Q: The target is inorganic diphosphatase from Bacteroidota: MINPWHDVSIGPNSPEYVTGVIEIPKGSKGKYELDKESGMLLLDRVLFSAVHYPANYGFIPQTFCEDHDPLDILIISQIDIPSMTLVKAKVIGVMRMIDGGEADDKIIAVAADDQSVNYYEDISELPPHLMKETHRFFRGL

The starting nanobody, numbered sequentially, is: EVQLVESGGGVVQPGGSLRLSCVASRIDVRTNLMAWYRQTPGNQRDWLATIFPGSHLIYADSVKGRFTVSRDNAKNTVYLQMNSLRPEDTALYYCRDGLGNYWGQGTLVTVSS

Backbone model:
Amino acid sequence: MINPWHDVSIGPNSPEYVTGVIEIPKGSKGKYELDKESGMLLLDRVLFSAVHYPANYGFIPQTFCEDHDPLDILIISQIDIPSMTLVKAKVIGVMRMIDGGEADDKIIAVAADDQSVNYYEDISELPPHLMKETHRFFRGL
Amino acid sequence: EVQLVESGGGVVQPGGSLRLSCVASRIDVRTNLMAWYRQTPGNQRDWLATIFPGSHLIYADSVKGRFTVSRDNAKNTVYLQMNSLRPEDTALYYCRDGLGNYWGQGTLVTVSS
């Protein structure tokens, strides 16, 4: 059985490029999480109101932080990327977050093979409202 | 401008250990991706490891299990702990601000019997 948490190799050998595993497509009202035991997606909940995921969301496999889950990543693309898709992503920054008194930072990246976004080099180059909306989204979850 | 100063290199026997330091100026190691590379003569720099702002780590397969990255935010310093060193680890070691184009001058590690 393939378990994306552990069985998917890390992508490019560069600090700028990583492989992301998508859990939740952009625009989803469903909060999906990879279930470690089964290797399948678990529907954690359906979001209230008109709130939708602002970008494709997932994790970077086999990243290590003592006593913590793999690193979360938001992958910006012109398309909604299906769950369980491997994406080569160019890291352009970090969105700092606190959840339950603990750091819950999100890696911000663009899909490396999406020419509509792959020219961004830094998070400050994104439309300003996108990051404000994204930060507000995660704060309100 | 951004400056990165590597230190801690030297001569060590196979199986030995060294700890390298990278002291940063005008960039905050707490909030930036920081990375270690190495280079042998006539070759391109090889990526070794990255430490992310949240202290998550990624290692190249060639060093996984032998090398450990850490950081001291108060000293604005990133470390590379190298264990079980092999002759093929002989190289000039660099740190890099992971999204920028700033590099240190490097510190030489020689592993020989």

A: All structures and outcomes here come from a structural model: they are plausible predictions, unconfirmed by experiment.

Q: The first trial makes L57Y and I58S in the binder's CDR2. What happens?

A: Predicted affinity is much higher, and this becomes the template. Y57 keeps leucine's backbone hydrogen bond to target F64 and adds packing against that aromatic residue. S58 trades isoleucine's contacts with target I10 and T63 for a hydrogen bond to the target's Q62 backbone. Either change could be responsible.

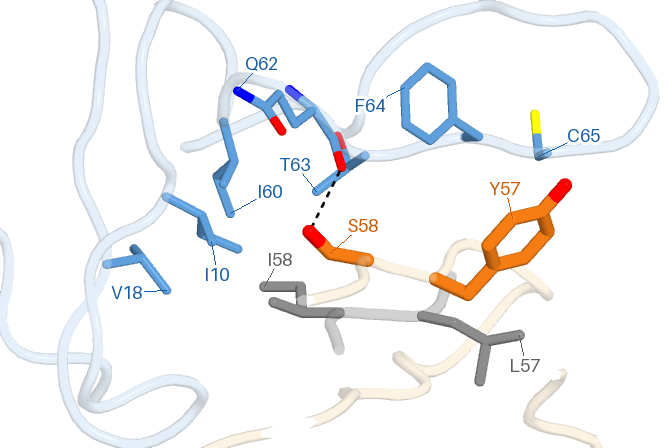
L57Y and I58S near target Q62, T63 and F64, with old side chains gray, new ones orange and target residues blue. The close-ups each come from a single predicted structure, whose polar contacts are dashed; the text counts only contacts that most of the models share.

Q: What about T31D and N32T in CDR1?

A: The pair is predicted to strengthen binding and joins the template. T31 only grazes target R96, whereas negatively charged D31 forms a salt bridge with it, the likely source of the gain. Neither residue at 32 makes steady contact.

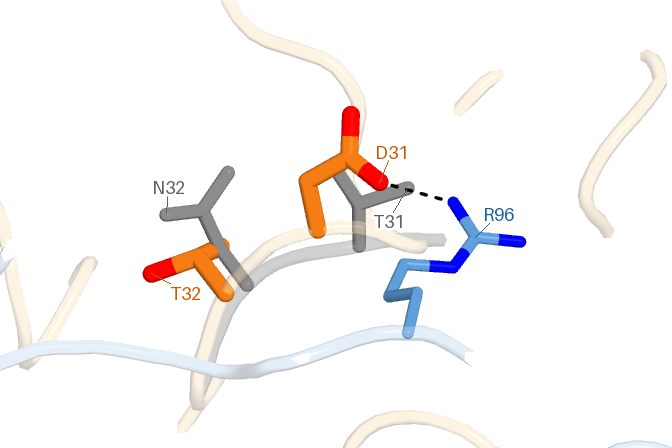
T31D and N32T with target R96.

Q: And D31T together with R96Q in the binder's CDR3?

A: The calculation disfavors them, so the template stays. Two salt bridges disappear: binder D31 to target R96, and binder R96 to target E16. The neutral replacements hardly reach the target, suggesting that charge pairing matters at one site or both.

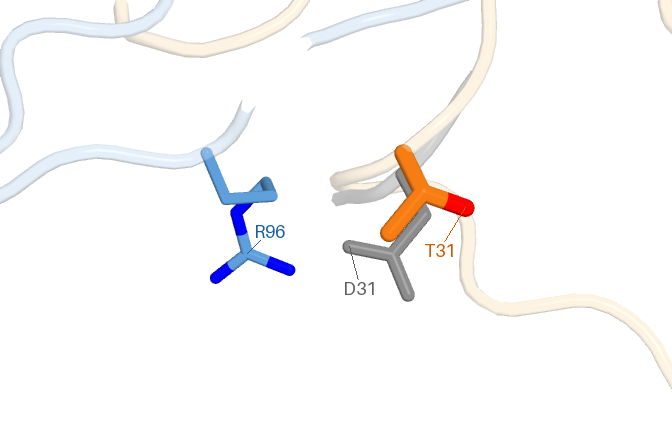
D31T beside target R96.

Q: How do H56G and S58G in CDR2 fare?

A: They are predicted to weaken binding greatly and are dropped. H56 nestles against target T63, F64, C65, P70 and L71 and hydrogen-bonds to the D69 backbone. Glycine has no side chain to fill that space, and at 58 it also forfeits the bond to target Q62.

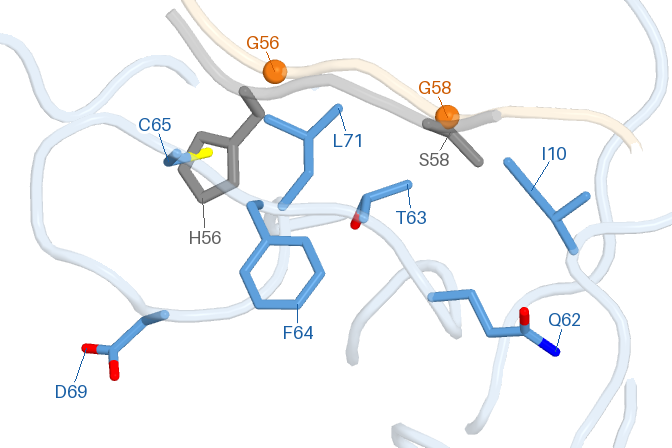
H56G and S58G near target Q62, F64, C65, D69 and L71.

Q: What comes of G98A and G100N in CDR3?

A: Predicted affinity rises sharply, and both enter the template. G98 just brushes target P15, while alanine's methyl group rests against the proline ring. Position 100 has no steady contact before or after. Replacing glycines may also stiffen the loop, but the two contributions cannot be separated.

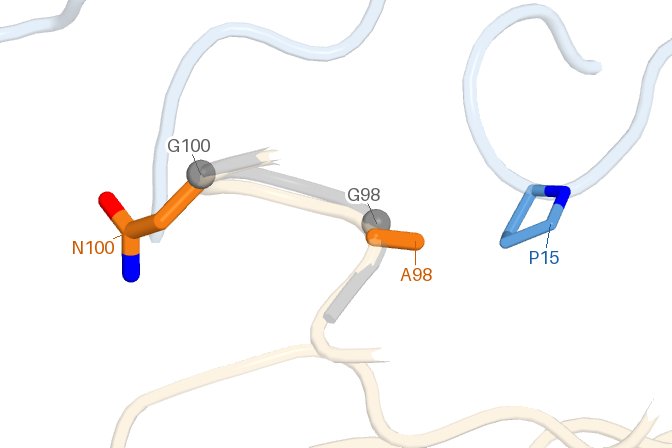
G98A and G100N with target P15.

Q: What do F52N and H56Y do in CDR2?

A: They are strongly disfavored by the calculation, leaving the template as it is. The nanobody adopts a different pose. F52's packing on target T63 and L71 gives way to an N52 hydrogen bond with the T19 backbone, and Y56 lies against target L86, away from histidine's site. The original rings probably help anchor the template's pose.

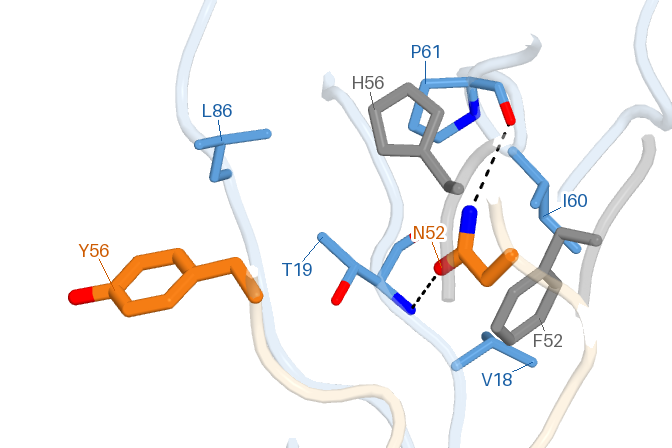
F52N and H56Y near target T19 and L86, with the old binder laid onto the new pose.

Q: Suppose the changes are H56W and Y57I?

A: Predicted affinity is lower, and neither is kept. W56 retains histidine's contacts, including the bond to target D69, and also reaches H68. I57 preserves the backbone bond to target F64 but stops packing against it. That loss may explain the result, or tryptophan may fit less comfortably.

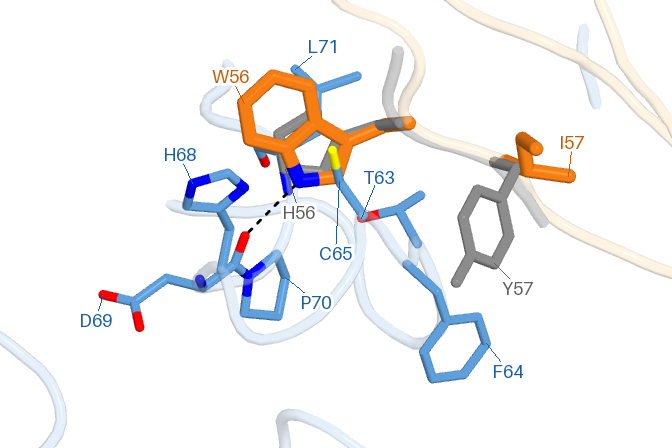
H56W and Y57I with target F64, H68, D69 and L71.

Q: And T50I in CDR2 with L99T in CDR3?

A: The calculation heavily disfavors this pair, which is discarded. I50 sits on target P15 as threonine does. L99, however, covers target V91, I92 and G93, where the shorter, more polar T99 makes no lasting contact. Losing this hydrophobic packing is the likelier cause.

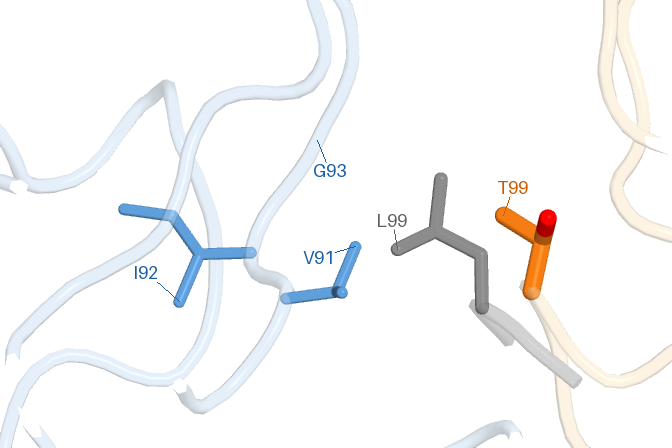
L99T by target V91, I92 and G93.

Q: How does the binder respond to S58H and R96Y?

A: Binding is predicted to weaken, so the template holds. H58 contacts target I10 and Q62 and still hydrogen-bonds to Q62, but binder Y57 loses its backbone bond to target F64, and framework K64 its bond to Q62. Y96 replaces the salt bridge to target E16 with a hydrogen bond. A new salt bridge from binder D28 to target R96 apparently cannot compensate.

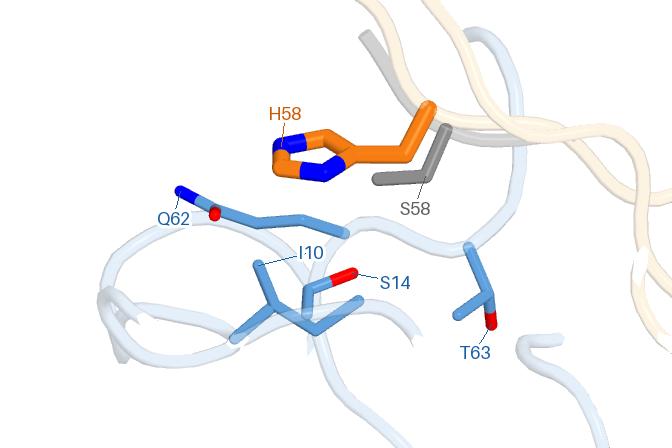
S58H near target I10, Q62 and T63.

Q: What about G54S and Y57F in CDR2?

A: Predicted affinity falls, and both are set aside. G54's backbone hydrogen-bonds to target D105; serine loses that bond, perhaps because the loop needs glycine's conformational freedom. F57 keeps both of tyrosine's interactions with target F64, so suspicion falls mainly on 54.

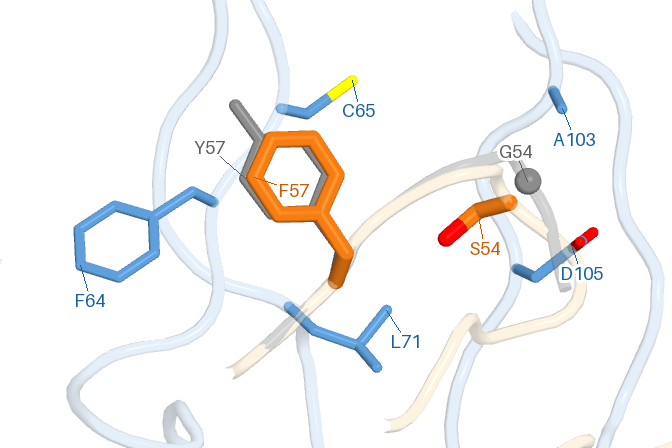
G54S and Y57F with target F64 and D105.

Q: What happens with S58L and A98W?

A: They are predicted to weaken binding substantially and are not adopted. L58 exchanges serine's hydrogen bond for packing on target I10, Q62 and T63, while W98 extends beyond target P15 to E16. Meanwhile binder Y57 loses its backbone bond to target F64, L33 leaves P15, and binder R96 stops packing on E16. The added bulk seems to disturb neighboring contacts.

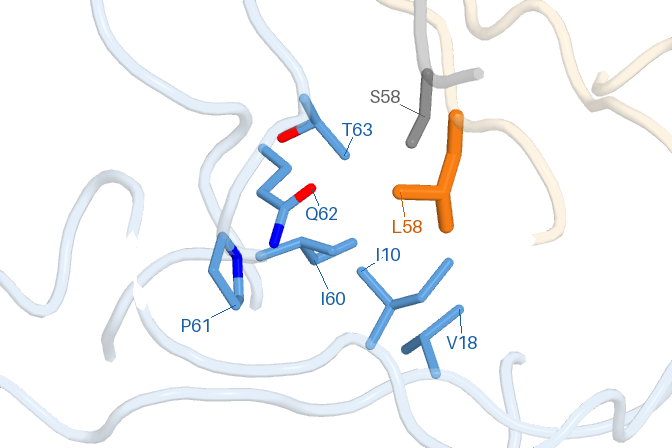
S58L near target I10, Q62 and T63.

Q: And A35W in CDR1 with H56N?

A: Predicted affinity is far lower, and the template stands. A35 lies at the fringe of target P15, possibly with no room for tryptophan, and asparagine lacks the ring that H56 sets among target F64, C65 and L71. The variant's placement is too uncertain to assign new contacts, so these reasons are tentative.

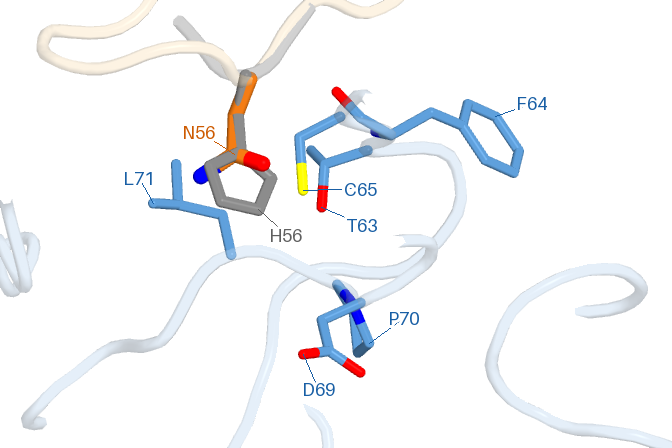
H56N near target F64, C65, D69 and L71, with the variant laid onto the earlier design's pose.

Q: How about P53A in CDR2 and L99I?

A: These are disfavored by the calculation and left out. A53 keeps proline's contact with target V94 and adds D105, while I99 covers target V91, I92 and G93 as leucine does. Binder K64 loses its bond to target Q62, but the contacts at the changed positions do not explain the decline.

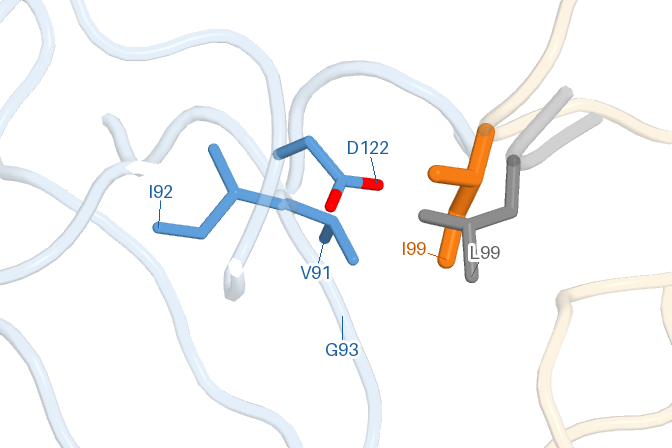
L99I by target V91, I92 and G93.

Q: What is the result of F52I and Y57L?

A: A large drop in affinity is predicted, so neither is retained. They remove the aromatic rings that meet target T63 and L71 from position 52 and target F64 from 57. The model finds no reliable arrangement for this complex, so it is only an inference that aliphatic side chains fill these sites poorly.

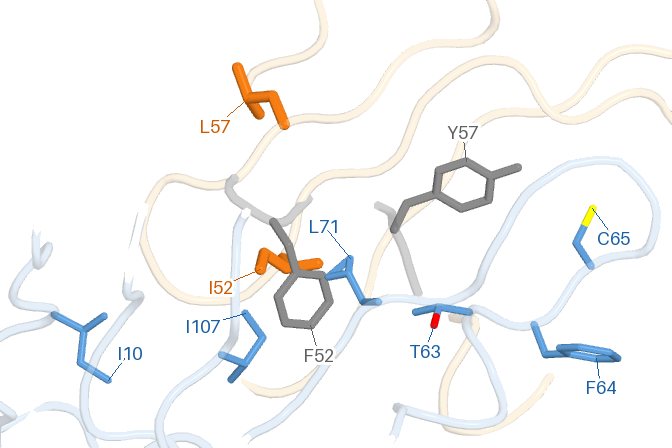
F52I and Y57L with target T63, F64 and L71.

Q: And the binder changes L33S and R96T?

A: Predicted binding is much weaker, and the template is unchanged. Small, polar S33 gives up most of leucine's contact with target P15, and T96 loses both the packing and the salt bridge with target E16. Binder L99 also slips off target I92 and G93, suggesting that these neighboring contacts support one another.

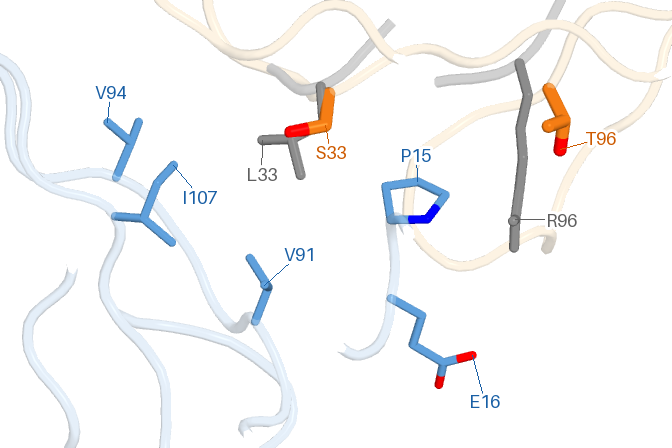
L33S and R96T near target P15 and E16.

Q: Which design comes out best overall?

A: The one carrying T31D, N32T, L57Y, I58S, G98A and G100N. Its predicted affinity is far above the starting design's, and its interface is modelled with confidence.

Its sequence is: EVQLVESGGGVVQPGGSLRLSCVASRIDVRDTLMAWYRQTPGNQRDWLATIFPGSHYSYADSVKGRFTVSRDNAKNTVYLQMNSLRPEDTALYYCRDALNNYWGQGTLVTVSS

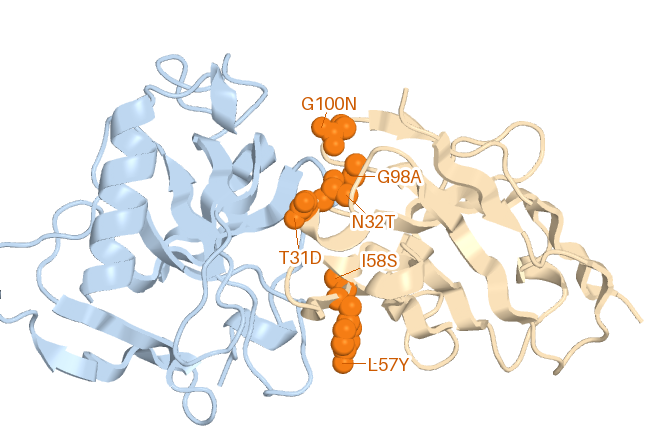
The whole final complex, with the target pale blue, the binder pale orange and side chains that differ from the start as orange spheres.

Q: What does this target want from a binder?

A: The predictions favor a CDR2 fitted closely to the target stretch from Q62 to L71. On the binder, that means aromatic F52 against T63 and L71, H56 filling its site and bonding to the D69 backbone, and a ring at 57 against F64. Small side chains appear to suit the positions nearby: G54 for its backbone bond to target D105, and S58 for its bond to target Q62.

They also favor nonpolar contact with target P15 from binder L33 and compact A98, and a leucine at 99 over target V91 to G93. Opposite charges complete the interface, with binder D31 facing target R96 and binder R96 facing target E16.

The changes to avoid, by these predictions, are removing the rings at 52, 56 or 57, neutralizing the salt bridges, putting small polar residues at 33 or 99, and adding bulk at 35, 58 or 98. Because the changes come in pairs, each single-position preference remains an inference.